# Editing a nanobody against a Deinococcus glycosyltransferase

The target is a glycosyltransferase family 4 protein from Deinococcus, possibly a single domain of it: MSPLYRARPWPLRPRKNQLAAVWAARQASDLDFVFVGDMDSGGGRLAQQLARTQPNVQFWGRRWDMPDLYRAADVLLQPTLAENQSLVTLEALASGLPLVTTPIPAQRELVQDGQTGLLVPPQPALLARALRALAAHPEQARRYGAAAREWVLDHHSLDQTVGQVAQAFAEATQ

The starting binder is a nanobody, numbered sequentially along its chain: EVQLVESGGGLVQAGGSLRLSCVASGIIIEDYLLAWYRQPPGNERDWVATIVDDDLSYADSVKGRFTVSRDNAKNTLYLQMNSLEPEDTATYYCWDLDNLIWGQGTLVTVSS

Folding the sequences together gives this model.
């Protein structure tokens, strides 16, 4: 059985709702949860404290190899309570990673529930149900990720950002 | 084998009412997250309403006009639609989150 990796948006702030993810991990003990990013906030420290006895939860700290992590993960869980347009969300979707997130306006603009990902209220039990549903239907999860990637590329937000970075690199090496 | 079958769609005049049904087989709906979605012609599917345990949630566009309920004895999810507007014209789908299953849809057309 391949391990299931999940990246979380950083920084860890109350609006990112990491505690709901830890409680979801308690209810989905057959799935592996990986938290990535700075855990120095009050919410991050509480999440680590609650997860001390959970063998299915790991905290990897801040990482600089996020594209590799998205490719290795099976699902991104982003149980955010408030968000503007998230770069982490856009990067994950462009990598073909299926998303479980909350039905707040910013996320509804990026995810079509039951077609390109799952929008669930931020209750731990509901988050766990969505994750287990994707784990039980891996081909459907891959279809969601593929459809989400296609949507993001059509709307060109990530392509414009990547193009700007590539242009900057080209100019710097001249 | 999980199946969801919607019914109750049809043509109705603006201001009218319809009740949609979603009959489930292969699950016991009391234990599952079920929702209604709709897809207007030429558009993407939009969330309408969700029932989880006894908690009901509605999209802003339908609050006060639509009511979701279930009858556990009939294993059936309902959507009562009142004060219908032409903008409510869509194919309505039943959704089971736990099994990632859609029903086949039932068409509602609201005429001016």
């Amino acid at each position: 059985m391949s391990p299931l990796y999940r990246a979380r948006p950083w920084p860890l702030r109350p609006r990112k709702n990491q505690l709901a993810a830890v409680w979801a991990a308690r209810q989905a003990s057959d799935l592996d949860f990986v938290f990535v990013g700075d855990m120095d906030s009050g919410g991050g420290r509480l999440a680590q404290q609650l997860a001390r006895t959970q063998p299915n939860v790991q905290f990897w700290g801040r990482r600089w190899d996020m594209p590799d992590l998205y490719r290795a993960a099976d699902v991104l869980l982003q149980p955010t309570l408030a968000e503007n347009q998230s770069l982490v969300t856009l990067e994950a979707l462009a990598s073909g990673l299926p998303l479980v997130t909350t039905p707040i306006p910013a996320q509804r603009e990026l995810v079509q529930d039951g077609q390109t990902g799952l929008l669930v209220p931020p209750q731990p039990a509901l988050l766990a149900r969505a994750l287990r549903a994707l784990a039980a239907h891996p081909e459907q999860a891959r279809r969601y990720g593929a459809a989400a990637r296609e949507w993001v590329l059509d709307h060109h937000s990530l392509d414009q950002t990547v193009g700007q970075v590539a242009q900057a690199f080209a100019e710097a090496t001249q | 084998e999980v199946q969801l079958v919607e019914s109750g769609g049809g043509l109705v005049q603006a201001g009218g009412s319809l009740r949609l049904s979603c009959v489930a087989s292969g699950i016991i709906i009391e234990d599952y997250l079920l929702a209604w979605y709709r897809q207007p012609p030429g558009n993407e599917r939009d969330w309408v309403a969700t029932i989880v345990d006894d908690d009901l949630s509605y999209a802003d566009s339908v609050k006060g006009r639509f009511t979701v309920s279930r009858d556990n004895a009939k294993n059936t999810l309902y959507l009562q639609m009142n004060s219908l507007e032409p903008e409510d014209t869509a194919t309505y789908y039943c959704w089971d989150l736990d099994n990632l299953i859609w029903g086949q849809g039932t068409l509602v057309t609201v005429s001016s």

All structures and effects on binding here are computed, based on how a structure prediction model judges the interface, and none is measured.

## Design 1: Asn99→Ser

Asn99→Ser, in the binder's CDR3, is predicted to diminish binding. The asparagine only grazes the target's His137, yet with the shorter serine the model cannot place the binder reliably. So faint a contact does not explain the loss, and the starting sequence remains the best design so far.

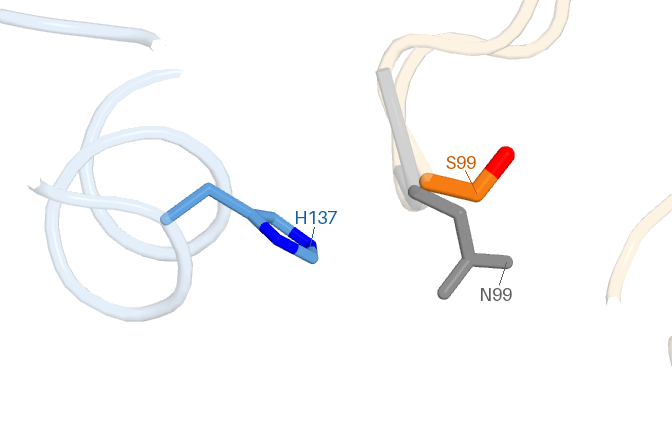
Asn99→Ser near the target's His137, with the old side chain in gray, the new one in orange and the target in blue. Each close-up shows one of several predicted models, with close polar atoms joined by dashes; the description keeps to bonds found in a majority of the models.

## Design 2: Asp98→Glu

With Asp98→Glu in CDR3, the design ranks lower. The aspartate forms a salt bridge with Arg129, on a target helix, while the glutamate version has no dependable pose. Glutamate keeps the charge but is one carbon longer, so reach probably matters as well as charge. Asp98 stays.

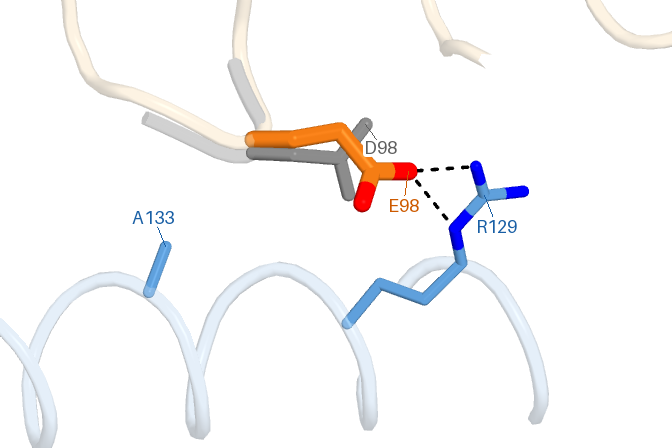
Asp98→Glu beside the target's Arg129 and Ala133.

## Design 3: Leu97→Phe

Leu97→Phe, also in CDR3, is computed to be highly unfavorable. The leucine rests against the target's Leu118 and Ala130, where a strand meets a helix. With phenylalanine, the complex becomes uncertain. Both residues are hydrophobic, so the likely problem is a larger, flat ring in a space that suits leucine. The edit is dropped.

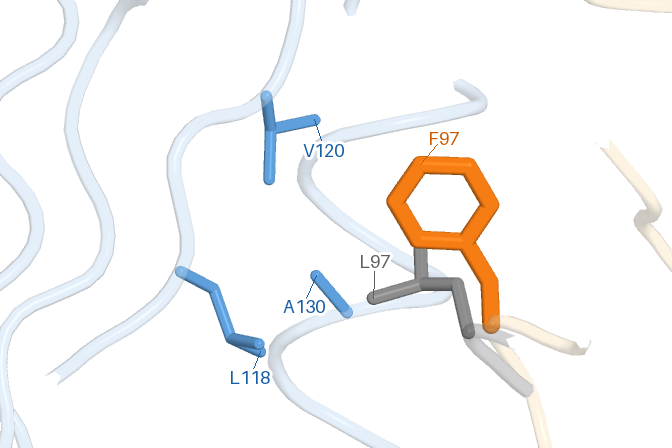
Leu97→Phe among the target's Leu118, Val120 and Ala130.

## Design 4: Leu97→Asp and Leu100→Phe

Combining the CDR3 edits Leu97→Asp and Leu100→Phe gives a design expected to be a much weaker binder. Leu100 nestles among the target's Leu118, Ala133, Leu134, His137, Gln140 and Tyr144, close to the patch under Leu97. The variant finds no convincing placement. A charge against nonpolar residues at 97 could be responsible, as could crowding at 100. Both leucines are kept.

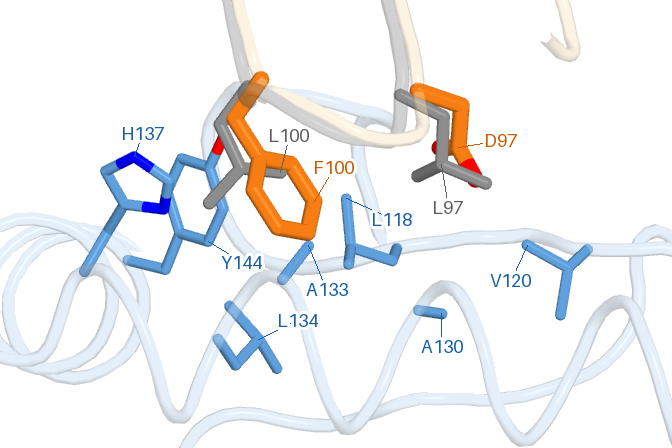
Leu97→Asp and Leu100→Phe laid onto the earlier pose, near the target's Leu118, Ala130, Leu134 and Tyr144.

## Design 5: Trp95→Tyr and Leu100→Tyr

Trp95→Tyr with Leu100→Tyr, both in CDR3, ranks far worse. The tryptophan lies across the target's Gly114 and Leu118, and glycine's lack of a side chain lets a broad ring come close. Tyrosine offers less surface at 95 and adds bulk and a hydroxyl at 100. The model settles on no pose, and either edit could be the cause. Neither is kept.

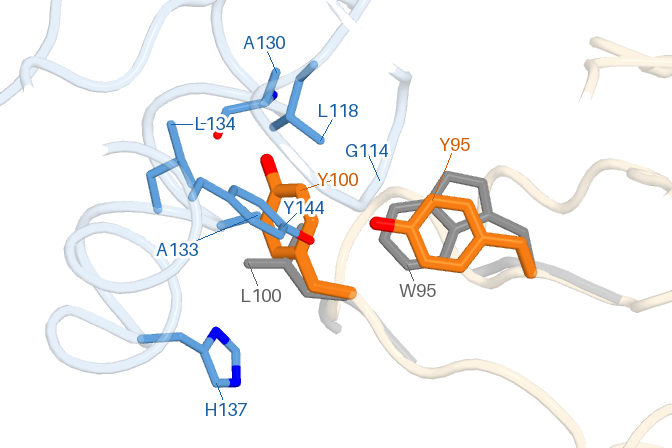
Trp95→Tyr and Leu100→Tyr laid onto the earlier pose, near the target's Gly114, Leu118, Leu134 and Tyr144.

## Design 6: Val52→Ile and Trp95→Ser

Val52→Ile in CDR2 and Trp95→Ser in CDR3 are together predicted to diminish binding sharply. Val52 touches the target's helical Leu126, and Trp95 covers its Gly114 and Leu118. The variant cannot be positioned with confidence. Losing the whole ring is the more drastic chemical change, but the pairing leaves its share unknown. The starting design stands.

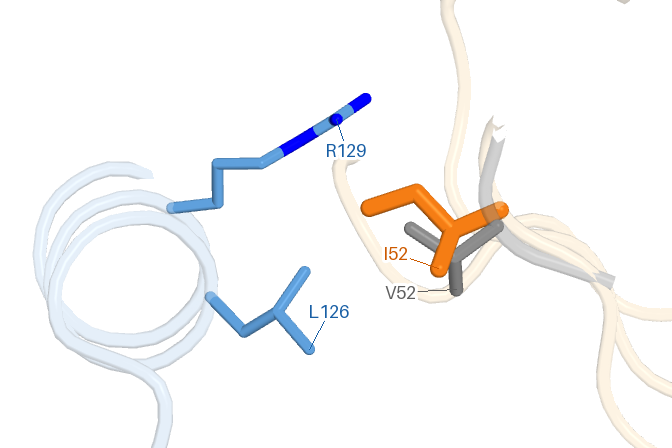
Val52→Ile laid onto the earlier pose, beside the target's Leu126 and Arg129.

## Design 7: Leu33→Tyr

Leu33→Tyr, in CDR1, is predicted to boost binding greatly. The leucine only skims the target's Leu126 and Arg129, whereas the tyrosine presses against its Val120, Pro121 and Arg129. The binder's Asp98 also settles closer against Arg129. Aromatic rings sit well on proline and along arginine, and this one appears to fill underused space. This becomes the best design so far.

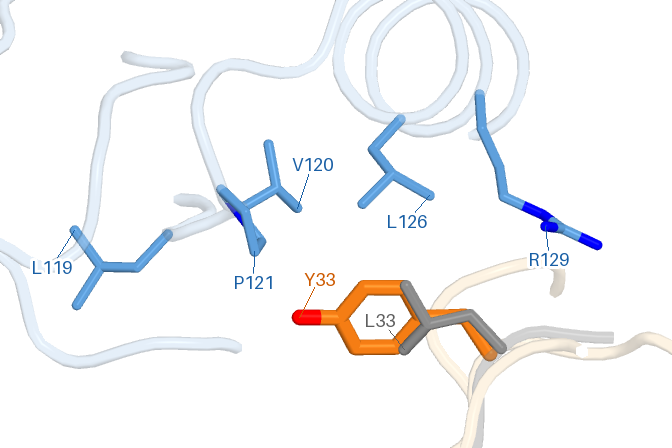
Leu33→Tyr among the target's Val120, Pro121, Leu126 and Arg129.

## Design 8: Ile29→Val

After Ile29→Val in CDR1, the design ranks about the same. Neither residue makes lasting contact with the target, so trimming a methyl group here plausibly matters little. The edit is not carried forward.

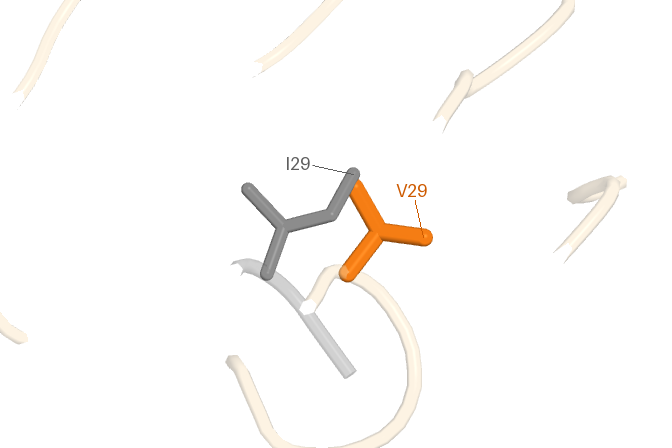
Ile29→Val, with no target residue close enough to be drawn.

## Design 9: Asn99→Ser

Asn99→Ser in CDR3, now alongside Tyr33, ranks far lower than the best design so far. Serine brushes the target's His137 just as asparagine does, so the contacts give no explanation. Asparagine may help shape the loop between the binder's Asp98 and Leu100, and it is retained.

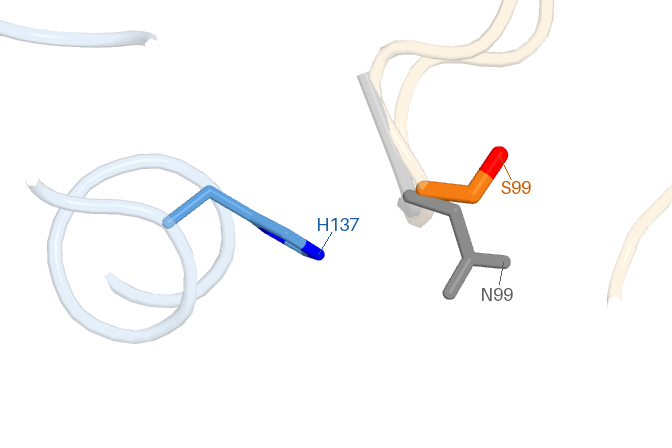
Asn99→Ser beside the target's His137.

## Design 10: Trp95→Asn and Asn99→His

The CDR3 pair Trp95→Asn and Asn99→His is computed to be strongly unfavorable. A small polar amide replaces the ring over the target's Gly114 and Leu118, and a ring replaces the amide near its His137. No trustworthy pose emerges. Lost nonpolar surface or an altered loop could each account for this, and Design 7 remains the best design so far.

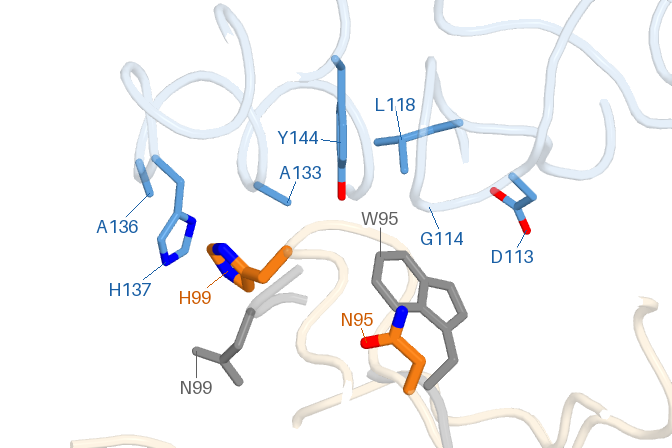
Trp95→Asn and Asn99→His laid onto the earlier pose, near the target's Gly114, Leu118 and His137.

## Design 11: Leu56→Ile and Ser57→Asp

With Leu56→Ile and Ser57→Asp in CDR2, the nanobody is expected to be a stronger binder. Neither position touches the target consistently, before or after, so contacts do not account for the gain. The branched side chain or the added charge might act indirectly. Both edits enter the best design so far.

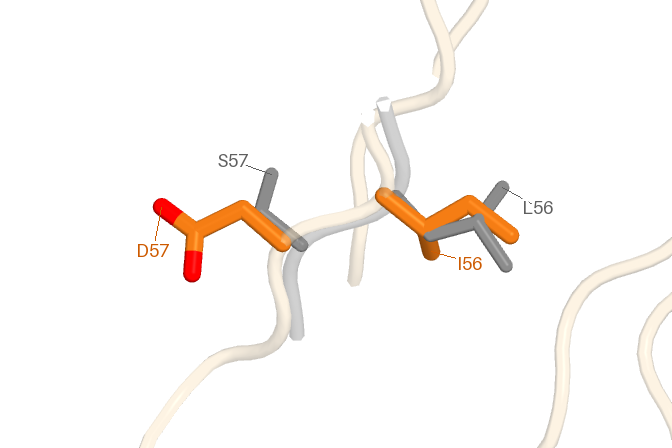
Leu56→Ile and Ser57→Asp, with no target residue near enough to be shown.

## Design 12: Tyr33→Leu and Trp95→Thr

Tyr33→Leu in CDR1 plus Trp95→Thr in CDR3 ranks much worse. In the best design so far, Tyr33 lies against the target's Val120, Pro121 and Leu126, while Trp95 covers its Gly114 and Leu118. Without these rings, the binder's placement is unclear. Design 7 suggests that returning to leucine is costly, but threonine's own effect is unknown. Both rings stay.

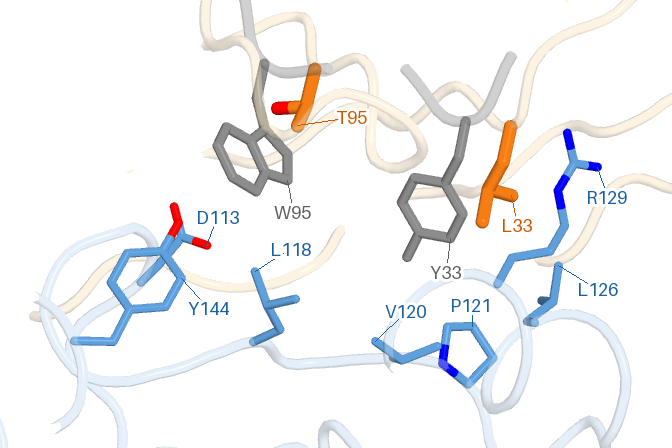
Tyr33→Leu and Trp95→Thr near the target's Leu118, Val120, Pro121 and Leu126.

## Design 13: Asp98→Ala

Asp98→Ala, in CDR3, is predicted to diminish binding substantially. The salt bridge and close contact with the target's Arg129 give way to glancing contacts with its Ala133 and His137. The binder also loses the hydrogen bond from its Asp31 backbone to Arg129, and its Tyr33 leaves the target's Val120. Aspartate therefore seems to steady the surrounding interface, and since glutamate also ranks lower, both charge and length probably count. Asp98 is kept.

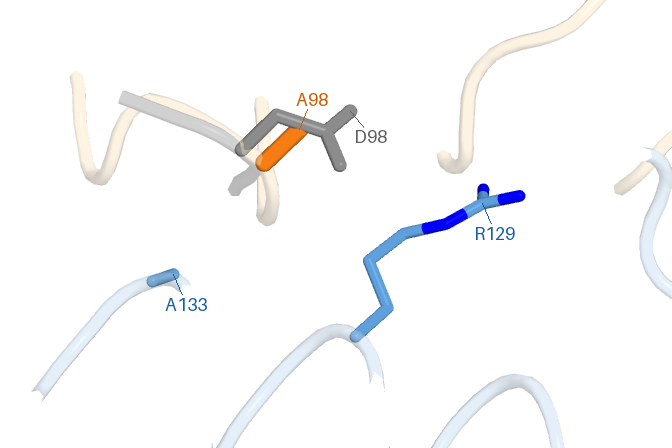
Asp98→Ala beside the target's Arg129 and Ala133.

## Design 14: Tyr33→Glu and Val52→Ile

A design carrying Tyr33→Glu in CDR1 and Val52→Ile in CDR2 ranks far lower. Both original residues touch the target's Leu126, and the tyrosine also covers its Val120 and Pro121. The variant's pose is unresolved. A carboxylate is probably a poor match for this nonpolar patch, even with the target's Arg129 nearby, though isoleucine may contribute. Neither edit is adopted.

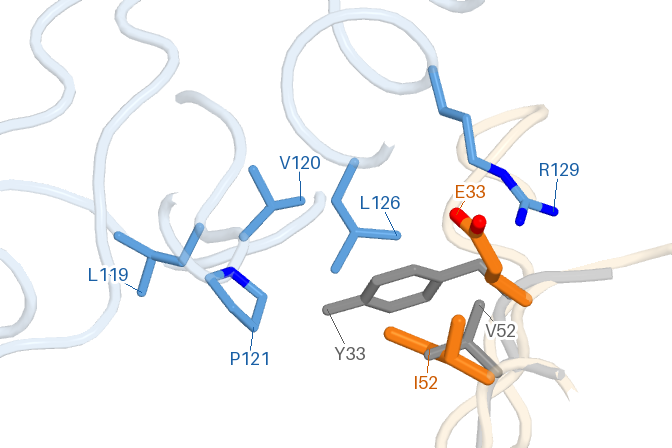
Tyr33→Glu and Val52→Ile laid onto the earlier pose, near the target's Val120, Pro121, Leu126 and Arg129.

## Design 15: Val52→Trp and Leu97→Val

Val52→Trp in CDR2 with Leu97→Val in CDR3 is computed to be very unfavorable. Tryptophan keeps valine's contact with the target's Leu126, reaches its Ala125 and hydrogen-bonds to its Gln123. At 97, however, leucine's contacts with the target's Leu118, Val120 and Ala130 are replaced by a faint one with Ala133. The binder's Tyr33 also slips off Val120.

Valine may be too short, or tryptophan may shift the binder. Either way, the new contacts do not make up for the losses, and Design 11 remains the best design so far.

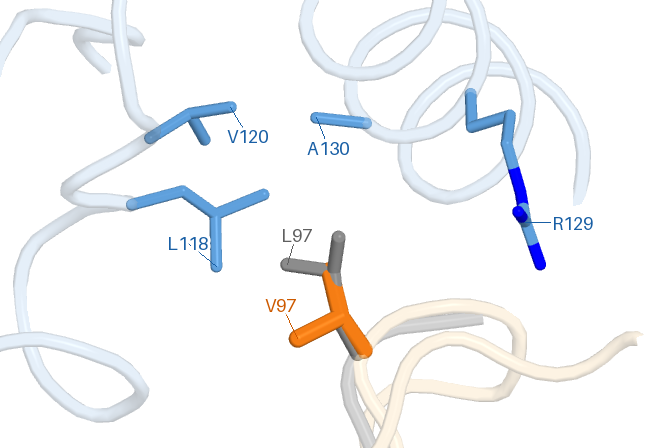
Leu97→Val near the target's Leu118, Val120, Arg129 and Ala130.

## Design 16: Tyr32→His and Asp55→Thr

Tyr32→His in CDR1 together with Asp55→Thr in CDR2 ranks higher. Residue 32 only brushes the target's Arg129 in either form, and residue 55 has no steady contact. The binder's Leu97 does gain contact with Arg129, which hints at a subtle adjustment of fit, but neither edit can be credited alone. The pair is carried into the best design so far.

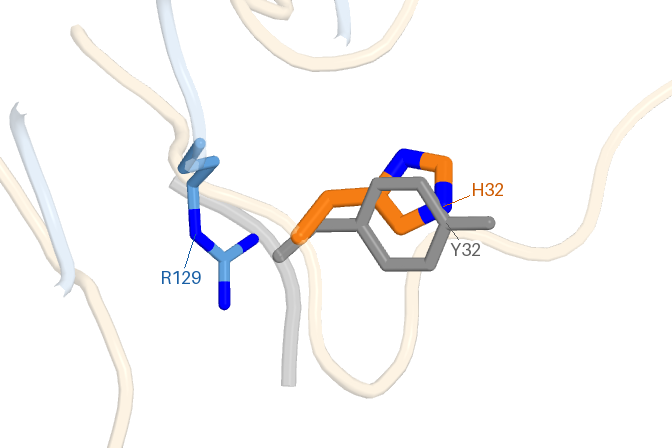
Tyr32→His beside the target's Arg129.

## Design 17: Tyr33→Ser and Asn99→Gly

Tyr33→Ser in CDR1 and Asn99→Gly in CDR3 yield what is expected to be a far weaker binder. Serine still meets the target's Arg129 but gives up tyrosine's contacts with Val120, Pro121 and Leu126. Glycine, like asparagine, just grazes the target's His137.

Elsewhere, the binder's Leu97 loses the target's Val120, Asp98 sits less snugly against Arg129, and Leu100 loses Tyr144. The missing ring, a more flexible CDR3 or both could loosen the interface in this way. The edits are dropped.

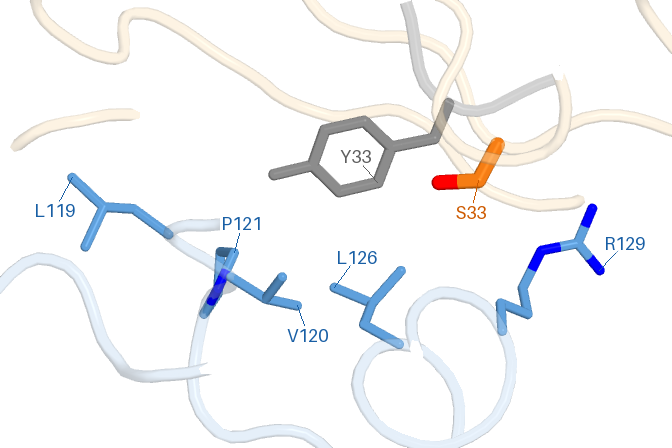
Tyr33→Ser near the target's Val120, Pro121, Leu126 and Arg129.

## The best design overall

Design 16 ranks far better than the start, and its interface is predicted with confidence. It carries Tyr32→His, Leu33→Tyr, Asp55→Thr, Leu56→Ile and Ser57→Asp.

Its sequence is: EVQLVESGGGLVQAGGSLRLSCVASGIIIEDHYLAWYRQPPGNERDWVATIVDDTIDYADSVKGRFTVSRDNAKNTLYLQMNSLEPEDTATYYCWDLDNLIWGQGTLVTVSS

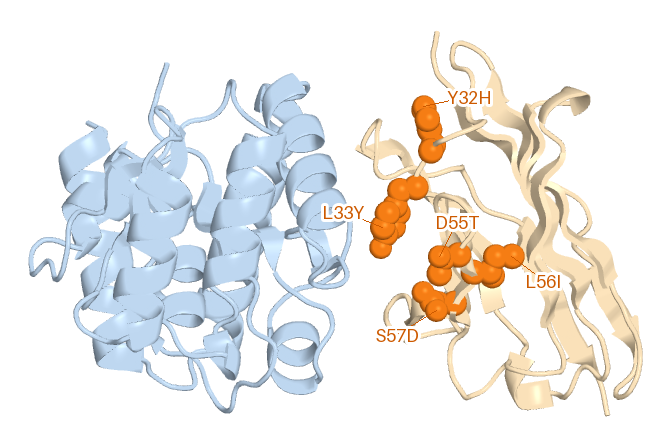
The whole final complex, with the target in pale blue, the binder in pale orange and the side chains that differ from the start as orange spheres.

## What this target wants from a binder

The predictions favor close-fitting nonpolar contacts across the target's strand and helices, with a salt bridge alongside. Binder position 33 does best with tyrosine, whose ring covers the target's Val120, Pro121, Leu126 and Arg129. Position 98 favors aspartate, paired with that same arginine, which also hydrogen-bonds to the binder's Asp31 backbone.

Leucine is favored at binder position 97, against the target's Leu118, Val120, Arg129 and Ala130. The binder's Leu100 fills the neighboring pocket around the target's Leu134 and Tyr144, its Trp95 covers Gly114 and Leu118, and its Val52 meets Leu126. Every design altering 52, 95 or 100 ranks far lower, but always with another edit present, so the evidence for each is less direct.

The binder's framework also takes part, although it is never edited. Its Tyr37, Glu44 and Trp102 hydrogen-bond to the target's Asp113, Gln112 and Gly114 backbone, respectively.

The predictions argue against removing the ring at 33, lengthening or neutralizing Asp98, putting phenylalanine at 97, and replacing Asn99 despite its faint contact. The most promising room for change lies where a side chain falls short of a nonpolar patch, as Leu33 does, and at peripheral CDR1 and CDR2 positions, where paired edits bring predicted gains that contacts largely leave unexplained.